Q: The target is a MIP18 family-like domain-containing protein: MSELPSKEALLEALKVVKDPEIPVNVVDLGLIYRLEVKEGGEVDIDMTLTSMGCPVQDMIQADAELACVQVEGVKKVNVEFVWSPPWSPAKMSEDGKKQMRMFGFNF

The starting antibody Fv, numbered sequentially along each chain, is: VH: QVQLVQSGAEVKKPGASVKVSCKAFGYTSTRQFMHWVRQAPGQGLEWVGWILILNGKANYAQKFQGRVTMTRDTSISTAYMELSRLRSDDTAVYYCARAPVIFNVLRIWGQGTMVTVSS VL: DIQMTQSPSSVSASVGDRVTIACRASESINNDLNWYQQRPGKAPQLLIYAASYSMSGVPSRFSGSGSGTDFTLTINSLQPEDFATYYCQQTYTTRWTFGGGTKLEIK

A: All structures and binding outcomes here are computed predictions, not measurements.

Q: What happens with VH F103K/VL Y92L?

A: VH F103 rests against target L29, T50 and M100, while VL Y92 touches target M52 and shares a backbone hydrogen bond with G53. The pair is strongly disfavored by the calculation, and no reliable pose emerges. Burying a charge among hydrophobic residues is a plausible cause, though either substitution could be responsible.

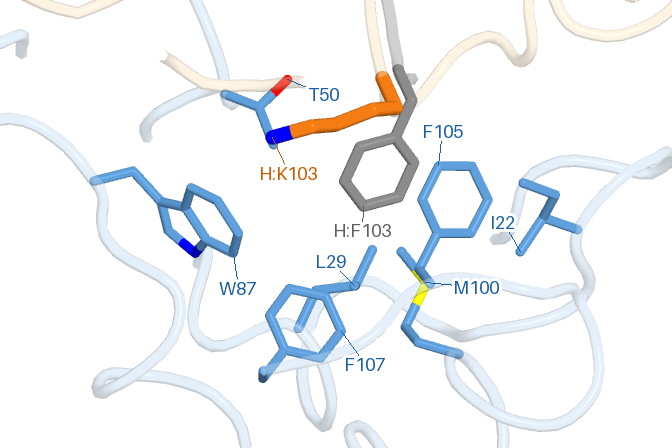
VH F103K is shown with the old side chain gray, the new one orange, and target residues including L29, T50 and M100 blue. Throughout, dashed lines are the polar contacts of just the one model drawn; the description keeps to bonds found in a majority of the models.

Q: And VL Y49L?

A: This framework tyrosine contacts target F105 and F107 and hydrogen-bonds to the N106 backbone. The predicted effect is positive, making this the best design so far. Leucine keeps both phenylalanine contacts, and VL S54 now bonds to the target N106 backbone instead. The smaller side chain may let the neighboring loop settle closer in this setting.

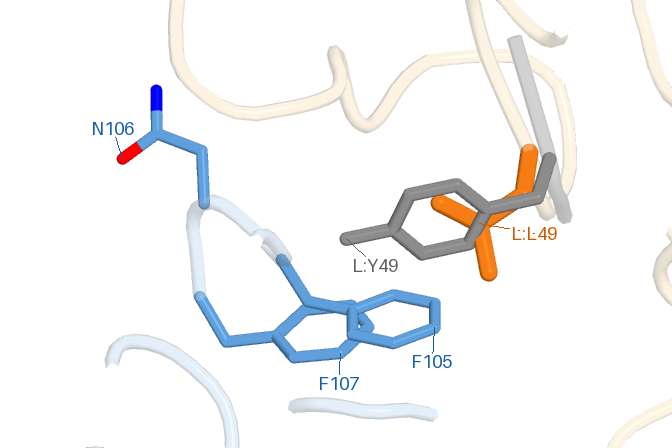
VL Y49L is shown with target F105, N106 and F107.

Q: What about adding VH S29H/L52F?

A: VH S29 touches target P20, and VH L52 touches target V56. The candidate is predicted to stabilize the complex, so both substitutions carry forward. Histidine keeps its contact, phenylalanine spans target V56 and M59, and VH V101 reaches target I60. Broader hydrophobic coverage probably helps, although neither substitution is tested alone.

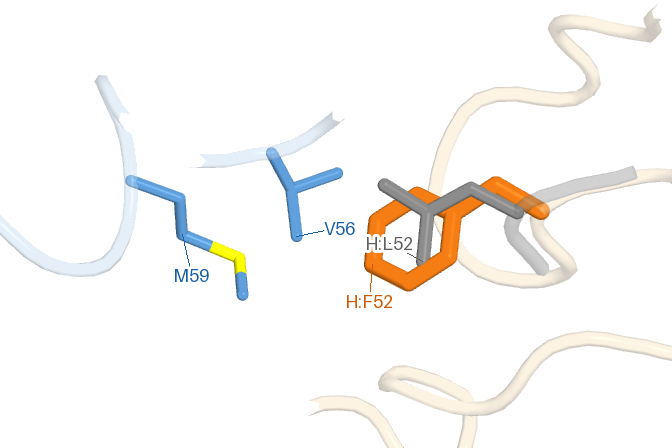
VH L52F appears beside target V56 and M59.

Q: How does VH F103S fare?

A: In the best design so far, this phenylalanine lies against target L29, T50, W87 and M100. Serine is disfavored by the calculation. It touches target I22 and bonds to D19 through its backbone, but gives up the ring's contacts, and VH N104 loses its hydrogen bond to target S51. Serine is probably too small and polar for this pocket.

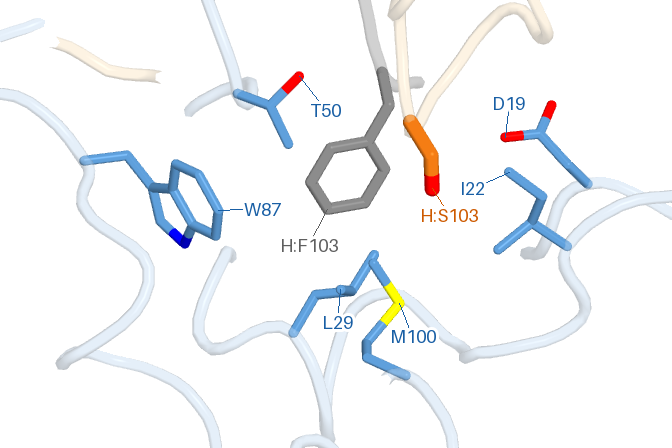
VH F103S is drawn with target D19, I22, L29, T50, W87 and M100.

Q: What does VH P100L/VL T91Q do?

A: VH P100 sits against target E21 and I22, and VL T91 grazes target S51. The predicted effect is negative, so neither substitution stays. Leucine adds target F105 and glutamine engages target S51, but VH N104 loses its bond to that serine and VH F103 leaves target L29. The larger side chains may displace well-seated neighbors.

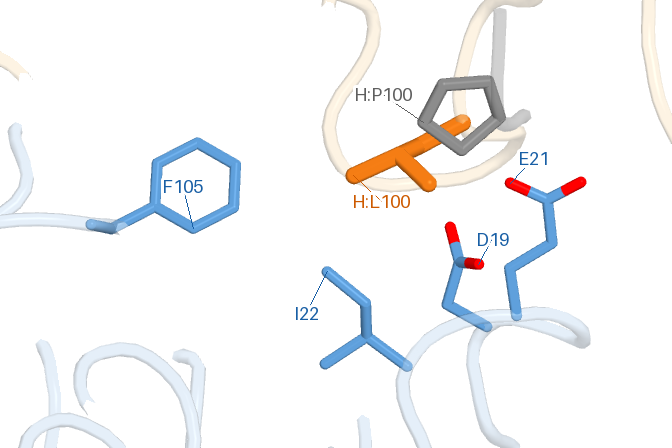
VH P100L is shown with target D19, E21, I22 and F105.

Q: And VH F103Y?

A: This adds a hydroxyl to the ring that meets target L29, T50, W87 and M100. It is predicted to destabilize the complex, so phenylalanine remains. Tyrosine gains target I22 but loses W87. The hydroxyl may be costly to bury, or may shift the ring.

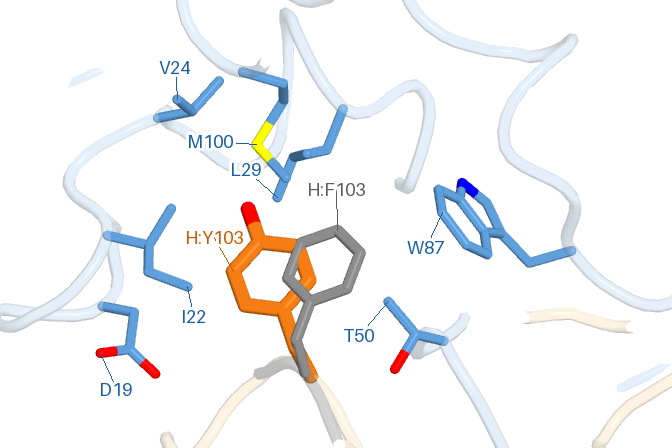
VH F103Y appears among target residues including I22, L29, W87 and M100.

Q: What comes of VL A50T?

A: The alanine only brushes target P89. The predicted effect is about neutral, and the substitution is not kept. Threonine makes fuller contact with that proline, which apparently adds little.

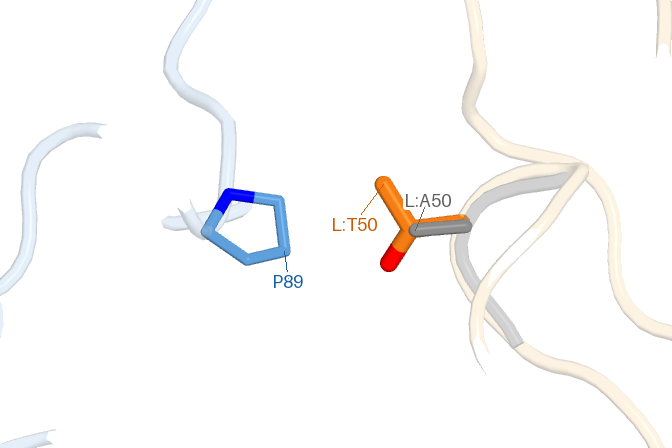
VL A50T is drawn beside target P89.

Q: How about VL N31S/L49Y?

A: VL N31 lightly touches target W87 and S88, while VL L49 contacts target F105 and F107. The calculation disfavors the candidate. Serine has no stable contact, and although tyrosine regains its bond to target N106, the bonds from VL S54 to target N106 and VL Y92 to target G53 disappear. That exchange may explain the decline, but the serine could also contribute.

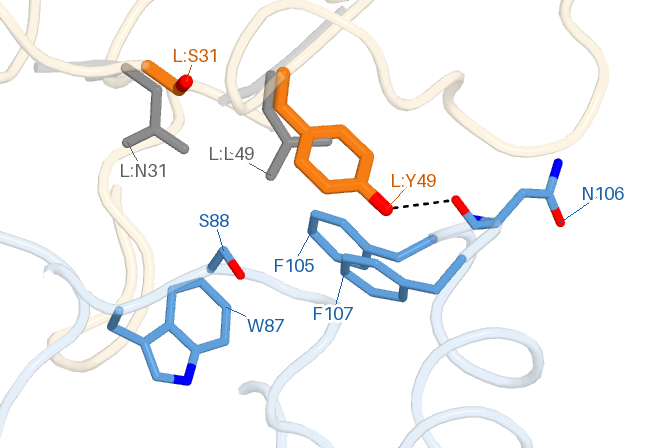
VL N31S/L49Y is shown with target W87, S88, F105, N106 and F107.

Q: What is predicted for VH A99Q/VL N31H?

A: Both contacts are marginal, VH A99 with target E21 and VL N31 with target W87 and S88. Predicted stability is essentially unchanged, so the best design so far stands. Glutamine still only skims the target, histidine finds no lasting partner, and VH I102 picks up target L31. Neither new side chain seems engaged enough to matter.

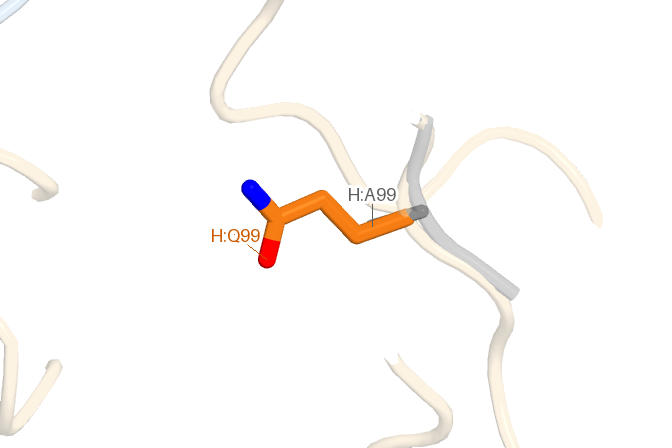
VH A99Q is shown with no target residue close enough to draw.

Q: And VH Q32Y/I102S?

A: VH Q32 grazes target E21. VH I102 lies against target D19 and hydrogen-bonds through its backbone to target D19 and T50. This pair is favored by the calculation and is carried forward. Serine preserves those bonds and adds another to target D19, while tyrosine remains peripheral. VH F103 gains target F107, though VH R107 loses its salt bridge to target E21. A hydroxyl suits an aspartate partner, but the gain cannot be assigned to either substitution.

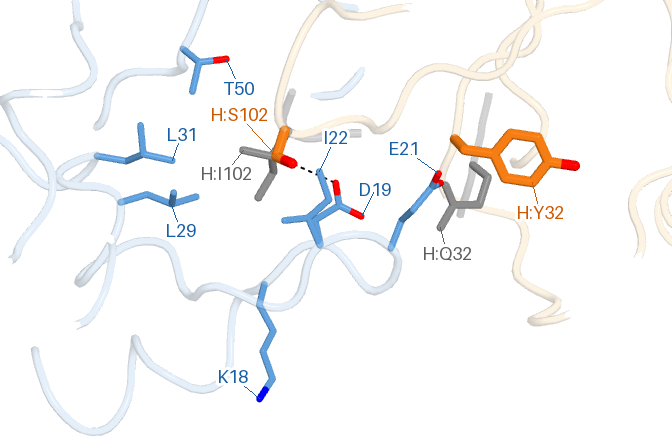
VH Q32Y/I102S appears with target residues including D19, E21 and T50.

Q: What follows from VH H29S/P100A?

A: VH H29 now touches target P20 and hydrogen-bonds to E21, and VH P100 contacts target E21 and I22. The predicted effect is strongly negative. Serine retains only target P20 and alanine only target I22, so both positions let go of target E21. That loss probably matters, and removing proline may also loosen CDR-H3.

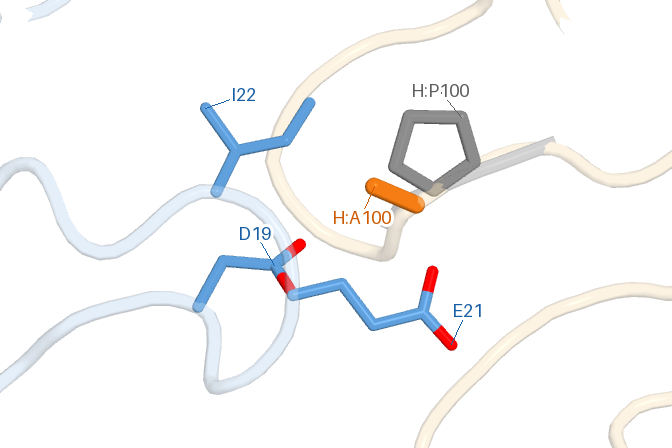
VH P100A is drawn with target D19, E21 and I22.

Q: How does VL T91R compare?

A: The threonine makes only glancing contact with target S51. Arginine is predicted to destabilize the complex greatly. It bonds to the target T50 backbone, but VH F103 loses target L29 and VH N104 loses its bond to target S51. The candidate with glutamine here shows those same losses, suggesting that long side chains crowd CDR-H3.

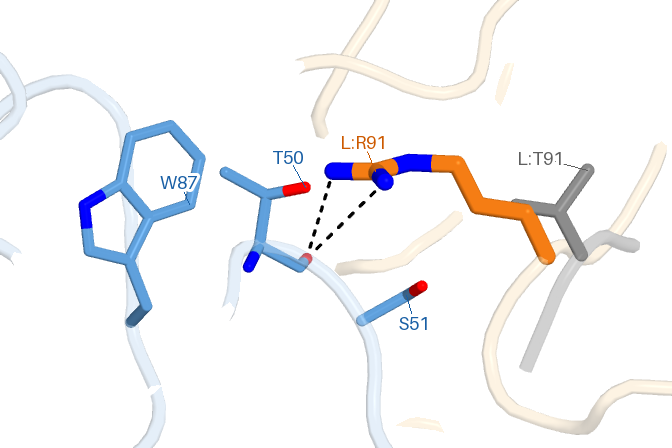
VL T91R is shown with target T50, S51 and W87.

Q: What about VH A58T/S102I?

A: VH A58 has no consistent target contact, while VH S102 bonds to target D19 and T50. The calculation finds little difference, and neither substitution is adopted. Threonine stays off the target. Isoleucine keeps the backbone bonds and trades the extra bond to target D19 for contact with L29 and L31. This suggests that the backbone matters most here, and hints that VH Q32Y contributes to the earlier gain, though its contacts do not explain how.

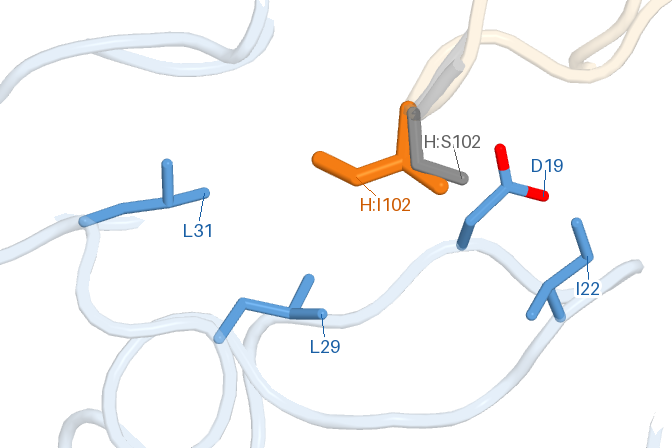
VH S102I appears with target D19, I22, L29 and L31.

Q: And VH Y27Q/R98Y?

A: VH Y27 rests on target P20, and VH R98 forms a salt bridge with target E21. The candidate is heavily disfavored by the calculation. Glutamine loses contact, while the new tyrosine offers target E21 an uncharged hydrogen bond. VH R107 regains its salt bridge to that glutamate, apparently without making up for the lost ring contact, the lost arginine, or both.

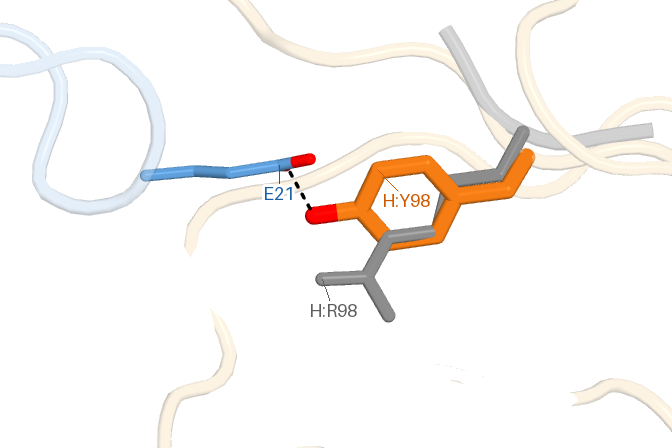
VH R98Y is drawn beside target E21.

Q: What happens with VH S102I/VL D32N/VL L49Y?

A: VH S102 bonds to target D19 and T50, VL D32 skims target T50 and S51, and VL L49 contacts target F105 and F107. The predicted effect is positive, and all three substitutions are kept. Isoleucine again reaches target L29 and L31, and tyrosine adds target P89. Asparagine lies against target S51 and hydrogen-bonds to the T50 backbone.

Its amide can donate a hydrogen bond where aspartate cannot, making it a plausible contributor, especially as the other two substitutions appear earlier in neutral or disfavored candidates. They may behave differently in combination, however.

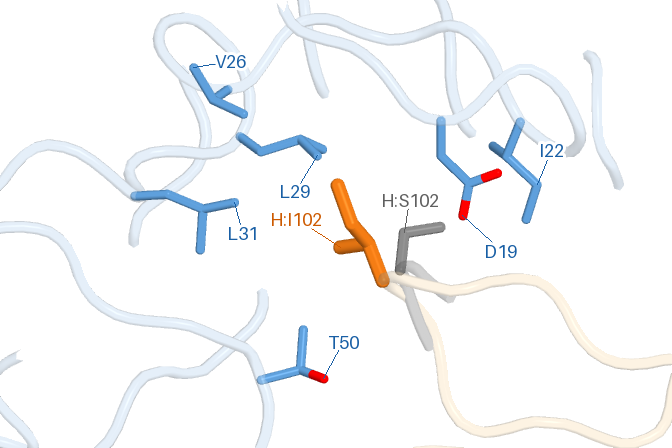
VH S102I is shown with target residues including D19, L29, L31 and T50.

Q: Which design is best overall?

A: That last candidate, which the calculation favors far above the start. Its net substitutions are VH S29H/Q32Y/L52F and VL D32N, since VH I102 and VL Y49 are restored.

Its sequence is: VH: QVQLVQSGAEVKKPGASVKVSCKAFGYTHTRYFMHWVRQAPGQGLEWVGWIFILNGKANYAQKFQGRVTMTRDTSISTAYMELSRLRSDDTAVYYCARAPVIFNVLRIWGQGTMVTVSS VL: DIQMTQSPSSVSASVGDRVTIACRASESINNNLNWYQQRPGKAPQLLIYAASYSMSGVPSRFSGSGSGTDFTLTINSLQPEDFATYYCQQTYTTRWTFGGGTKLEIK

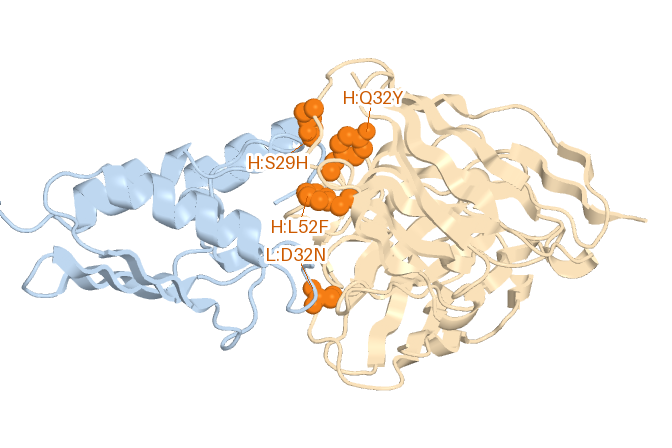
The final complex is shown with the target pale blue, the binder pale orange, and side chains that differ from the start as orange spheres.

Q: What does this target want from a binder?

A: The predictions favor a CDR-H3 that bonds through its backbone to target D19 and T50, with either isoleucine or serine at VH 102. They prefer phenylalanine at VH 103, against target L29, W87 and M100. Around target P20 and E21, they favor keeping the rings of VH Y27, H29 and P100 and the positive charge of VH R98, though that evidence comes from paired substitutions.

The favored designs also cover target V56 and M59 with an aromatic residue at VH 52, and target F105 and F107 with leucine or tyrosine at VL 49, depending on context. The best places a neutral hydrogen-bond donor at VL 32.

The predictions argue against small, polar or charged replacements for VH F103, even tyrosine, and against long side chains at VL 91, where new contacts come at the expense of existing ones.